Engineer: The target is the eukaryotic protein C-factor, with this sequence: MSRFSSILITGANRGLGLEFVKQFIKFDPKVDTIIAVCRNPDNAQELQQVSSSTDNVKIIGLDVKDYSKYDQAYEQIEKIVGDKGLDLLINNAGIALRGNLDVVTPQDMLENFEVNAVAPLMFSRKLIPLVKSSKTKVIVNISSELGSIANCSGQMYPYKTSKAALNMVTKCMACDLKKDDITCVALHPGWVVTDMGGPRAHLKVDESISKMIEVIKKIDINSTGSFLSYNGETLPW

The starting design is a 79-residue minibinder: SEKKRMESIEIVRIVYQSVEEVPDDVIEELSEAFVENSGGLTDEEFERAADLVFTPLRAMVRGEEPDMSLFAEALEILR

Modelled complex:
Amino acid sequence: MSRFSSILITGANRGLGLEFVKQFIKFDPKVDTIIAVCRNPDNAQELQQVSSSTDNVKIIGLDVKDYSKYDQAYEQIEKIVGDKGLDLLINNAGIALRGNLDVVTPQDMLENFEVNAVAPLMFSRKLIPLVKSSKTKVIVNISSELGSIANCSGQMYPYKTSKAALNMVTKCMACDLKKDDITCVALHPGWVVTDMGGPRAHLKVDESISKMIEVIKKIDINSTGSFLSYNGETLPW
Amino acid sequence: SEKKRMESIEIVRIVYQSVEEVPDDVIEELSEAFVENSGGLTDEEFERAADLVFTPLRAMVRGEEPDMSLFAEALEILR
């Protein structure tokens, strides 16, 4: 059974990312270090409150598309994890720009692609030395069923193409990093809404995260290069 | 359709989870409105409501001043 002693999550200030932090705090045995990355730590009041309630959450300010800040972020992360390295990297930060055929712009396409595909690749590449130093060596890219080419129903060009690109990034990384025993998977969080009630056709945030964590616990190098759903099923690319 | 509606709900949620400036209760109100009311809309009405929501969100992603009145206009279509 895999153990995660050091975990990094991007986009940790709200939504799925914040819920990951909240649930990883509850792990038994306790996780040594949870690194919560968000763009504006001073504005992330709930994340700050969660961090102050425990001694194992560290917050790092970084916009994942600010590539010039990666050296500084690496030094901070390296200092935190030390020789044990980084067991689990969760690339959760992302955006969704909607644009149907009639209205989509090149700028929408490029911005969605940069944040959702380029940044996860570039940030993961930066952290590879720390992942290599760990025992568990797992990279998870939070993707979407909407990025499946096989299941595509059209529309939403910026978002859908950006997640399809992230899926290809994930597959390429899995191939290239297998020699280092690094597992790379794309993980769909399901149809997630906030906790507001309603039909059982969709997930609450805490249910989605709980199910995704059970999937993450089970993945290893034999899972590398998979597109997985929150429920453990394999999705078509 | 139902699938298109659920896809739009996922996108709204993901954008709000990425944008710090939008309060959680706004996310909840918009998500609930889409779940409860979009089934009675034509495809054109649904797309217009979605466009009204995504316009201020796009501005927020870019660090531009969002037109927050568009959220209210979207809610009027959805109600």
């Amino acid at each position: 059974m895999s153990r995660f002693s050091s975990i990094l999550i991007t986009g940790a200030n709200r939504g799925l990312g914040l819920e990951f932090v909240k649930q990883f705090i509850k792990f038994d045995p306790k996780v040594d270090t949870i690194i919560a990355v968000c763009r504006n730590p001073d504005n992330a009041q709930e994340l700050q409150q969660v961090s102050s309630s425990t001694d194992n959450v560290k917050i790092i300010g970084l916009d994942v598309k600010d590539y010039s800040k990666y050296d500084q972020a690496y030094e901070q992360i390296e200092k935190i994890v030390g020789d044990k390295g980084l067991d689990l990297l969760i690339n959760n930060a992302g955006i969704a720009l909607r644009g149907n055929l009639d209205v989509v712009t090149p700028q929408d396409m490029l911005e969605n692609f940069e944040v959702n595909a380029v940044a996860p690749l570039m940030f993961s590449r930066k952290l590879i030395p720390l992942v290599k130093s760990s025992k568990t060596k797992v990279i998870v890219n939070i993707s979407s069923e909407l990025g499946s080419i096989a299941n595509c129903s059209g529309q939403m060009y910026p978002y859908k193409t950006s997640k399809a690109a992230l899926n290809m990034v994930t597959k390429c990384m899995a191939c290239d990093l297998k020699k280092d025993d690094i597992t790379c998977v794309a993980l769909h969080p399901g149809w997630v809404v906030t906790d507001m009630g309603g039909p059982r056709a969709h997930l609450k945030v805490d249910e989605s995260i709980s199910k995704m964590i059970e999937v993450i616990k089970k993945i290893d190098i034999n899972s590398t290069g998979s597109f997985l759903s929150y429920n453990g099923e394999t999705l078509p690319w | 359709s139902e699938k298109k509606r659920m896809e739009s709900i996922e996108i709204v949620r993901i954008v709000y989870q990425s944008v710090e400036e939008v309060p959680d209760d706004v996310i909840e109100e918009l998500s609930e409105a889409f779940v409860e009311n979009s089934g009675g809309l034509t495809d054109e009405e649904f797309e217009r409501a979605a466009d009204l929501v995504f316009t201020p969100l796009r501005a927020m992603v870019r660090g531009e001043e969002p037109d927050m009145s568009l959220f209210a206009e979207a809610l009027e279509i959805l109600r």

What is its site like?

Analyst: Mostly loops, mixing nonpolar surfaces with charged side chains, which the binder meets chiefly through helices 1 and 3. All structures and outcomes here are computed predictions, untested by experiment.

Engineer: What happens with p.Glu10Tyr and p.Glu20Asp in the binder?

Analyst: The pair is neutral by the score, so the starting design stays. Glu10, in helix 1, hydrogen-bonds to target Ser144 and rests against target Trp191, while loop residue Glu20 hydrogen-bonds to target Asn13 and Asn40. The variant cannot be placed reliably, so its contacts are unknown.

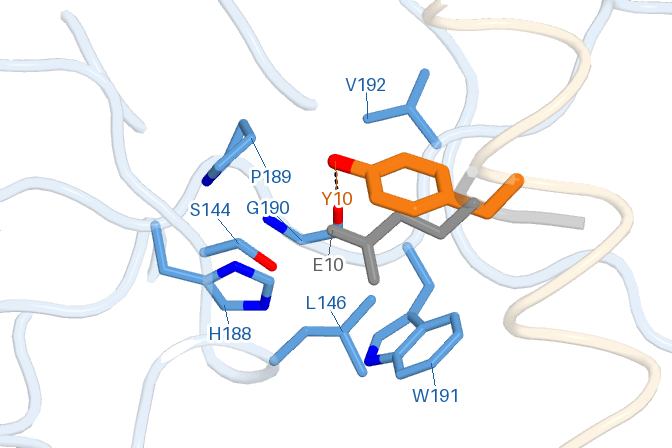
Binder p.Glu10Tyr near target Ser144 and Trp191, with the old side chain gray, the new one orange and target residues blue. These views use one predicted model apiece and draw its polar contacts as dashes; the description keeps to bonds found in a majority of the models.

Engineer: And p.Glu20Leu?

Analyst: That is a predicted loss. Leucine cannot form glutamate's side-chain hydrogen bonds to the two target asparagines. This may be the cause, although the variant's placement is uncertain.

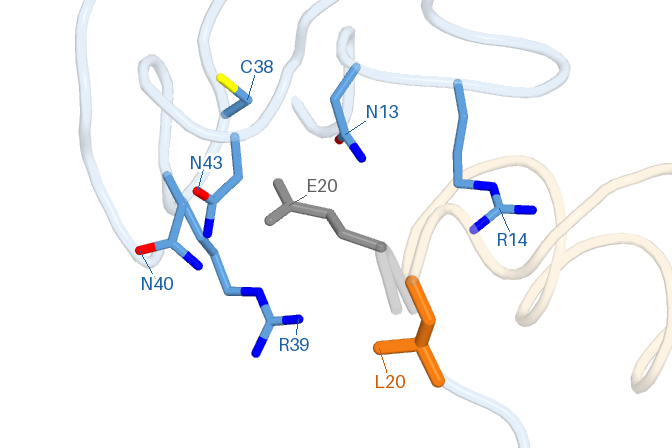
Binder p.Glu20Leu, overlaid on the earlier design's pose, near target Asn13, Arg14 and Asn40.

Engineer: What about p.Ser8Ala in helix 1?

Analyst: The calculation has no real preference, so serine stays. It only grazes target Arg98, and alanine makes no lasting contact. A salt bridge appears between binder Glu21 and target Arg39, without evident benefit.

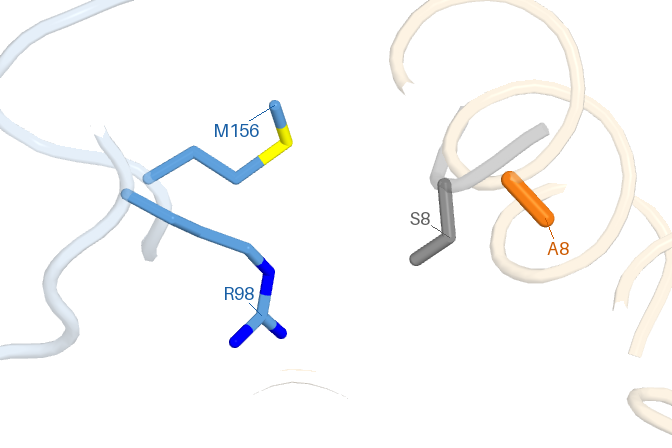
Binder p.Ser8Ala near target Arg98 and Met156.

Engineer: How does p.Val15Ala fare in the same helix?

Analyst: It is a predicted gain and becomes the best design so far. Both side chains touch target Ala96, so the smaller one may let the helix settle differently. Consistent with that, binder Glu10 moves its hydrogen bond from target Ser144 to the backbone of target Val192, while binder Ile11 and Ile14 lose contact with target Ala96 and Tyr159, respectively.

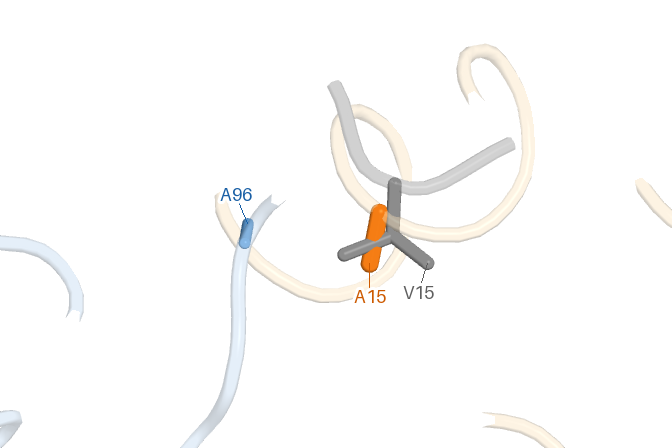
Binder p.Val15Ala beside target Ala96.

Engineer: With Ala15 in place, what does p.Val35Asn do?

Analyst: It is computed to be neutral and is left out. Valine, in helix 2, lies against target Asp195, whereas asparagine finds no stable partner. That contact seems to contribute little.

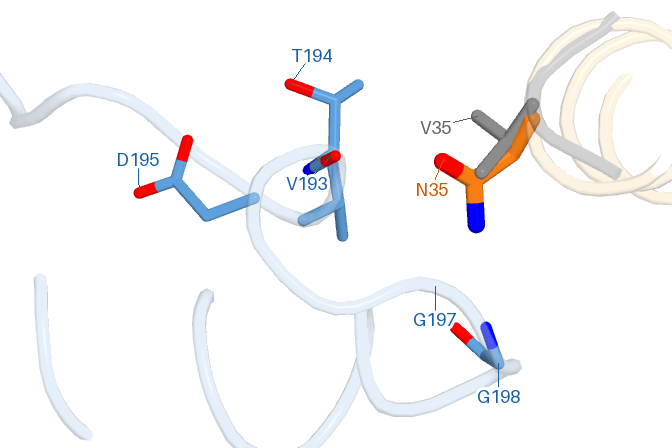
Binder p.Val35Asn near target Thr194 and Asp195.

Engineer: What about p.Pro23Tyr with p.Glu47Ser?

Analyst: The pair is disfavored by the calculation. Loop residue Pro23 only brushes target Arg14, but Glu47, in helix 3, forms a salt bridge with target Arg98 and a hydrogen bond with target Asn100. Losing either the charge or proline's rigidity could matter. The substitutions came together, and the new arrangement is uncertain.

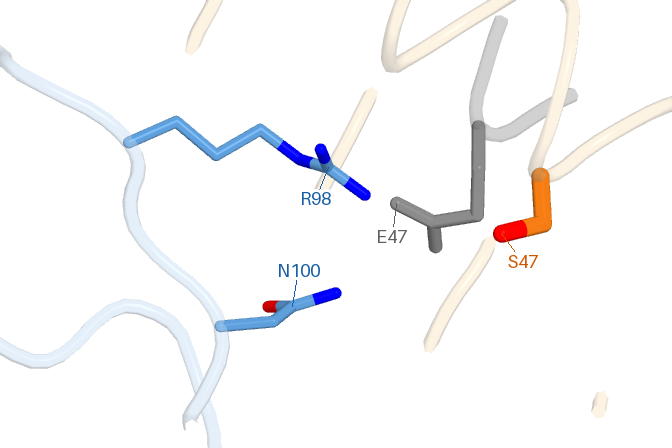
Binder p.Glu47Ser near target Arg98 and Asn100.

Engineer: And next door, p.Phe46Gln?

Analyst: That design is less likely to bind, by the model. Phe46 scarcely reaches target Arg98, and the variant has no dependable placement, so contacts do not explain it. The ring might support the binder's own fold.

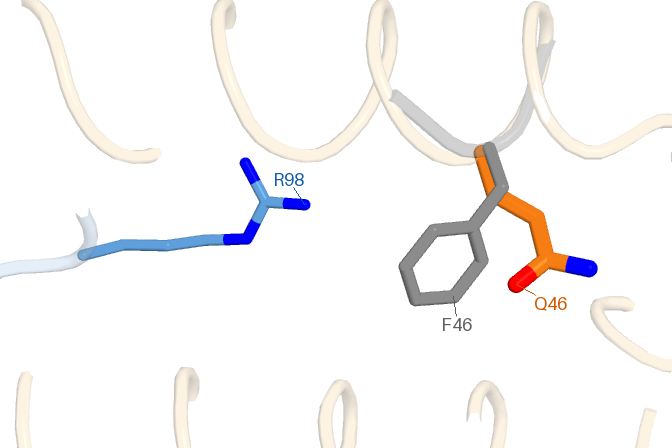
Binder p.Phe46Gln, overlaid on the earlier design's pose, near target Arg98.

Engineer: What comes of p.Ile11Leu with p.Ala50Val?

Analyst: A large predicted gain, and both are carried forward. In helix 1, Leu11 keeps isoleucine's contacts with target Met156 and Tyr159, and trades target Leu146 for Ala96 and Arg98. In helix 3, Val50 meets target Arg98 as alanine did, with more nonpolar surface. Binder Ser8 also gains a hydrogen bond to that arginine. A snugger fit around it is plausible, though neither substitution can be credited alone.

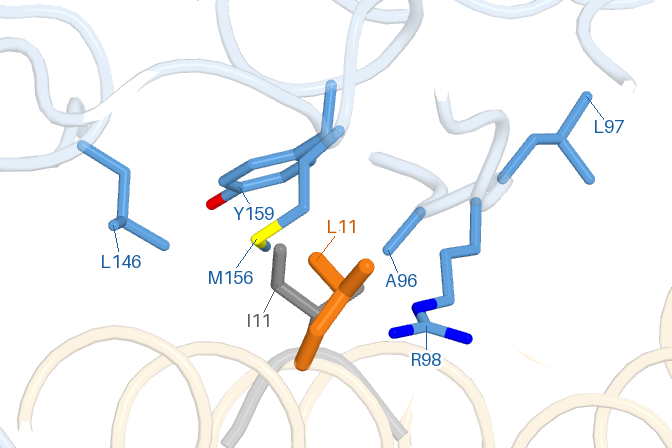
Binder p.Ile11Leu among target Ala96, Arg98, Met156 and Tyr159.

Engineer: How about p.Lys4Leu with p.Glu7Asp, early in helix 1?

Analyst: They are about level by the score with the best design so far, and neither is kept. Leucine lies against target Ser153 and Gln155, where lysine hardly reached Ser153. Aspartate retains glutamate's hydrogen bond to target Ser153 and salt bridge to target Lys160, and adds a bridge to target Arg200, but loses contact with target Trp191. These changes may offset one another.

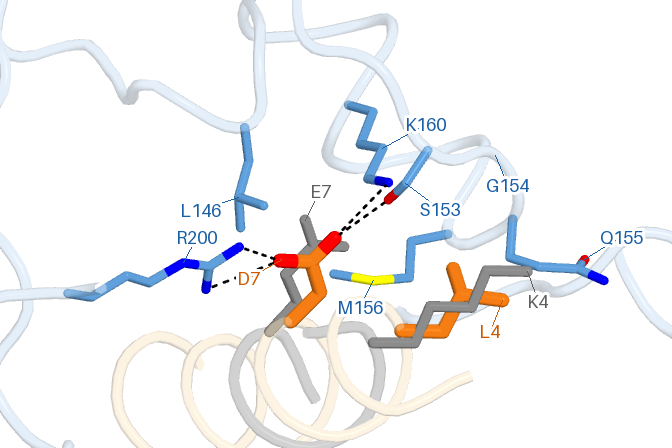
Binder p.Lys4Leu and p.Glu7Asp near target Ser153, Gln155, Lys160 and Arg200.

Engineer: And p.Lys4Gln alone?

Analyst: The calculation favors it, so it is kept. Glutamine's amide turns a glancing contact with target Ser153 into a hydrogen bond to its backbone, which probably helps secure this end of the helix. Binder Glu10 also picks up contact with target Val193.

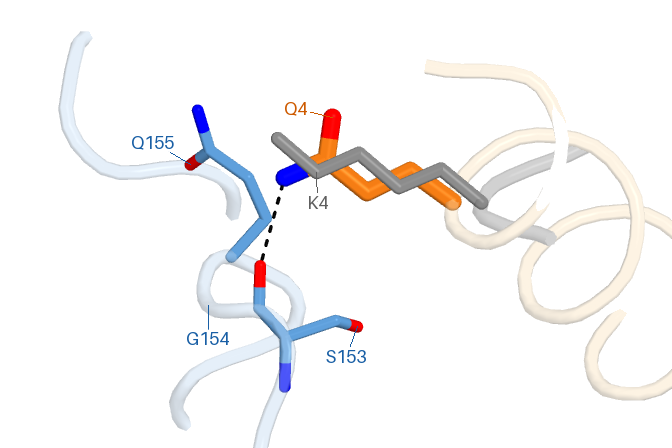
Binder p.Lys4Gln beside target Ser153, Gly154 and Gln155.

Engineer: What does p.Ile27Lys do in helix 2?

Analyst: It is computed to be unfavorable. Isoleucine merely skims target Arg14, while lysine brings a positive charge close to it, suggesting repulsion. The backbone hydrogen bond from binder Val22 to that arginine also disappears.

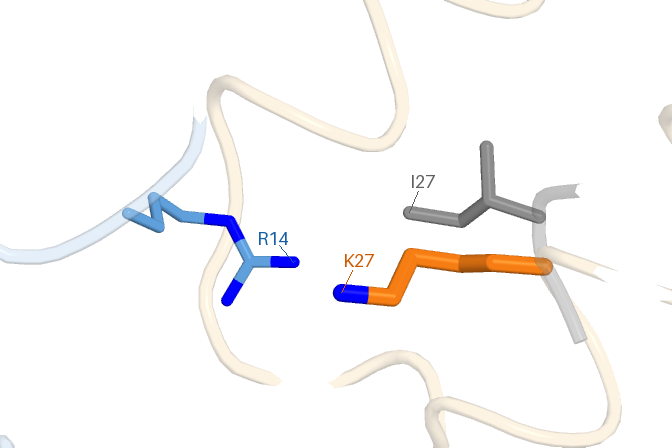
Binder p.Ile27Lys beside target Arg14.

Engineer: What about p.Leu11Phe with p.Arg13Lys?

Analyst: That design is far inferior by the score. Phenylalanine keeps leucine's partners and adds target Leu97, but binder Ser8 loses its hydrogen bond to target Arg98. Lysine, also in helix 1, gives up arginine's contacts with target Val192 and Val193. This design alone cannot separate the two effects.

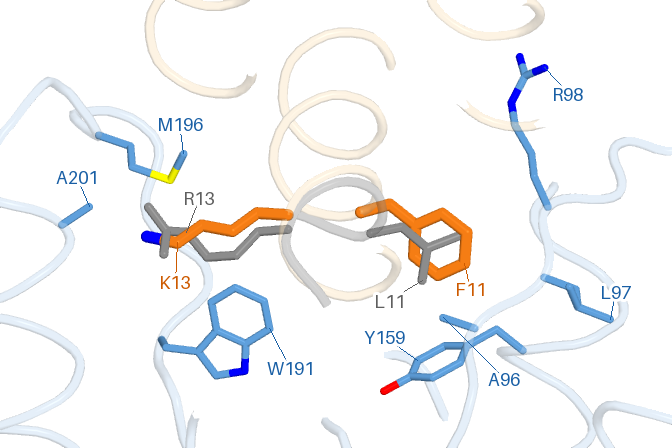
Binder p.Leu11Phe and p.Arg13Lys near target Leu97, Arg98, Tyr159 and Trp191.

Engineer: And p.Arg13Ile with p.Tyr16Leu?

Analyst: This one is more likely to bind, by the model, and becomes the best design so far. Isoleucine keeps the contact with target Val193, a suitable nonpolar partner, while Leu16, like tyrosine, only grazes target Arg14. Binder Phe54 and Arg58 gain contact with target Leu97. That packing may outweigh binder Glu10 losing its hydrogen bond and approaching the like-charged target Glu145, but each substitution's share is unknown.

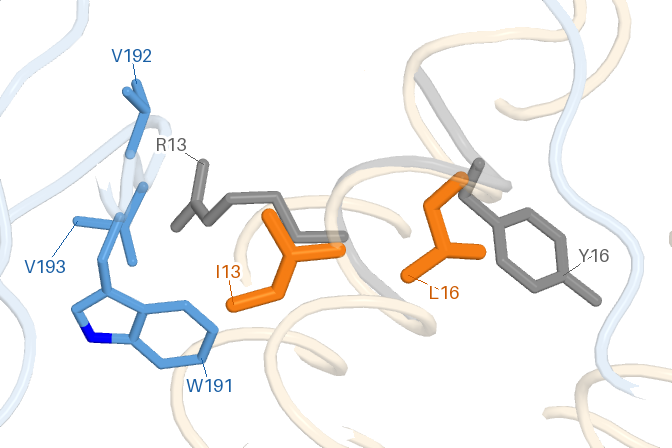
Binder p.Arg13Ile and p.Tyr16Leu, shown with target Trp191, Val192 and Val193.

Engineer: What happens with p.Glu2Tyr?

Analyst: There is little predicted change, and glutamate stays. Its salt bridge to target Arg200 vanishes, and tyrosine makes no persistent contact. An ion pair at the helix tip may be worth little because water competes for both charges.

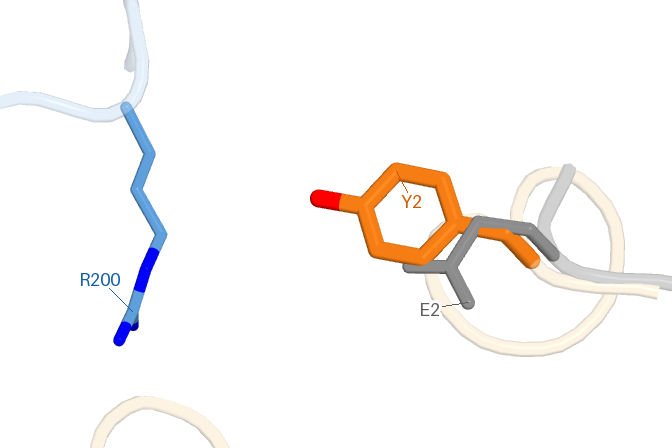
Binder p.Glu2Tyr near target Arg200.

Engineer: What does p.Leu11Phe do by itself?

Analyst: It gives a large predicted loss. The ring again adds target Leu97 to leucine's contacts, and binder Ser8 again loses its bond to target Arg98. Binder Glu7 and Arg58 also lose contact with target Met156 and Leu97, respectively. Phenylalanine is probably too bulky here, which could also account for its result alongside Lys13.

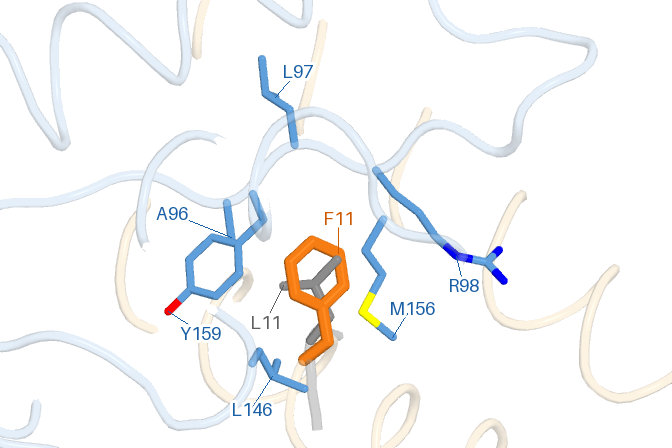
Binder p.Leu11Phe among target Leu97, Arg98, Met156 and Tyr159.

Engineer: And p.Arg62Asn in helix 3?

Analyst: The calculation rates it about the same, so arginine stays. Salt bridges to target Asp108 and Glu111 give way to a hydrogen bond with target Gln107, and binder Val61 gains contact with target Glu111. Either the new contacts compensate or those bridges add little.

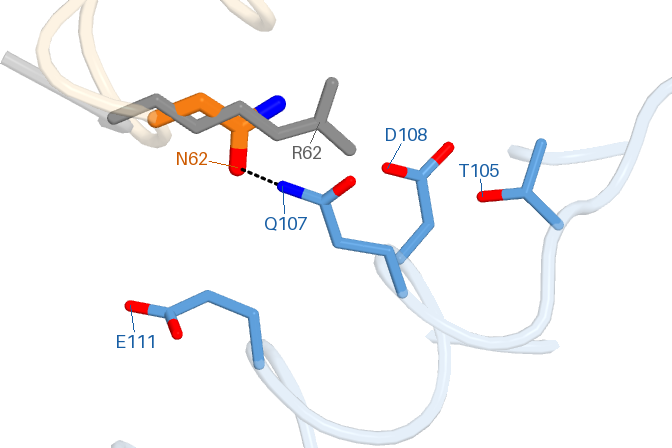
Binder p.Arg62Asn near target Gln107, Asp108 and Glu111.

Engineer: Which design is best overall?

Analyst: The one carrying p.Lys4Gln, p.Ile11Leu, p.Arg13Ile, p.Val15Ala, p.Tyr16Leu and p.Ala50Val. It is far superior to the start by the score, and its interface is predicted with confidence. Its sequence is: SEKQRMESIELVIIALQSVEEVPDDVIEELSEAFVENSGGLTDEEFERAVDLVFTPLRAMVRGEEPDMSLFAEALEILR

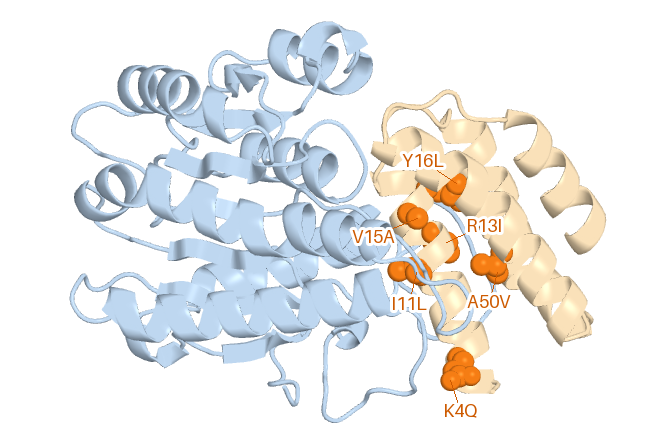
The whole final complex, with the target pale blue, the binder pale orange and side chains that differ from the start as orange spheres.

Engineer: So what does this target want from a binder?

Analyst: The predictions favor carefully sized nonpolar side chains on helix 1: Leu11 among target Ala96, Arg98, Met156 and Tyr159, a small Ala15 against target Ala96, and Ile13 on target Val193. In helix 3, Val50 and Phe54 cover target Arg98, and Phe54 and Val61 meet target Leu97. The evidence for Leu11 with Val50, and for Ile13 with Leu16, comes from paired substitutions.

Around this packing, the favored design uses polar partners: Gln4 for the backbone of target Ser153, Glu7 for target Lys160, Glu20 for target Asn40, and the acidic Asp24 and Glu47 for target Arg14 and Arg98. The salt bridges from binder positions 2 and 62 appear replaceable. The predictions argue most strongly against phenylalanine at binder position 11, and also against lysine at 27 near target Arg14, leucine at 20, glutamine at 46, and tyrosine at 23 combined with serine at 47.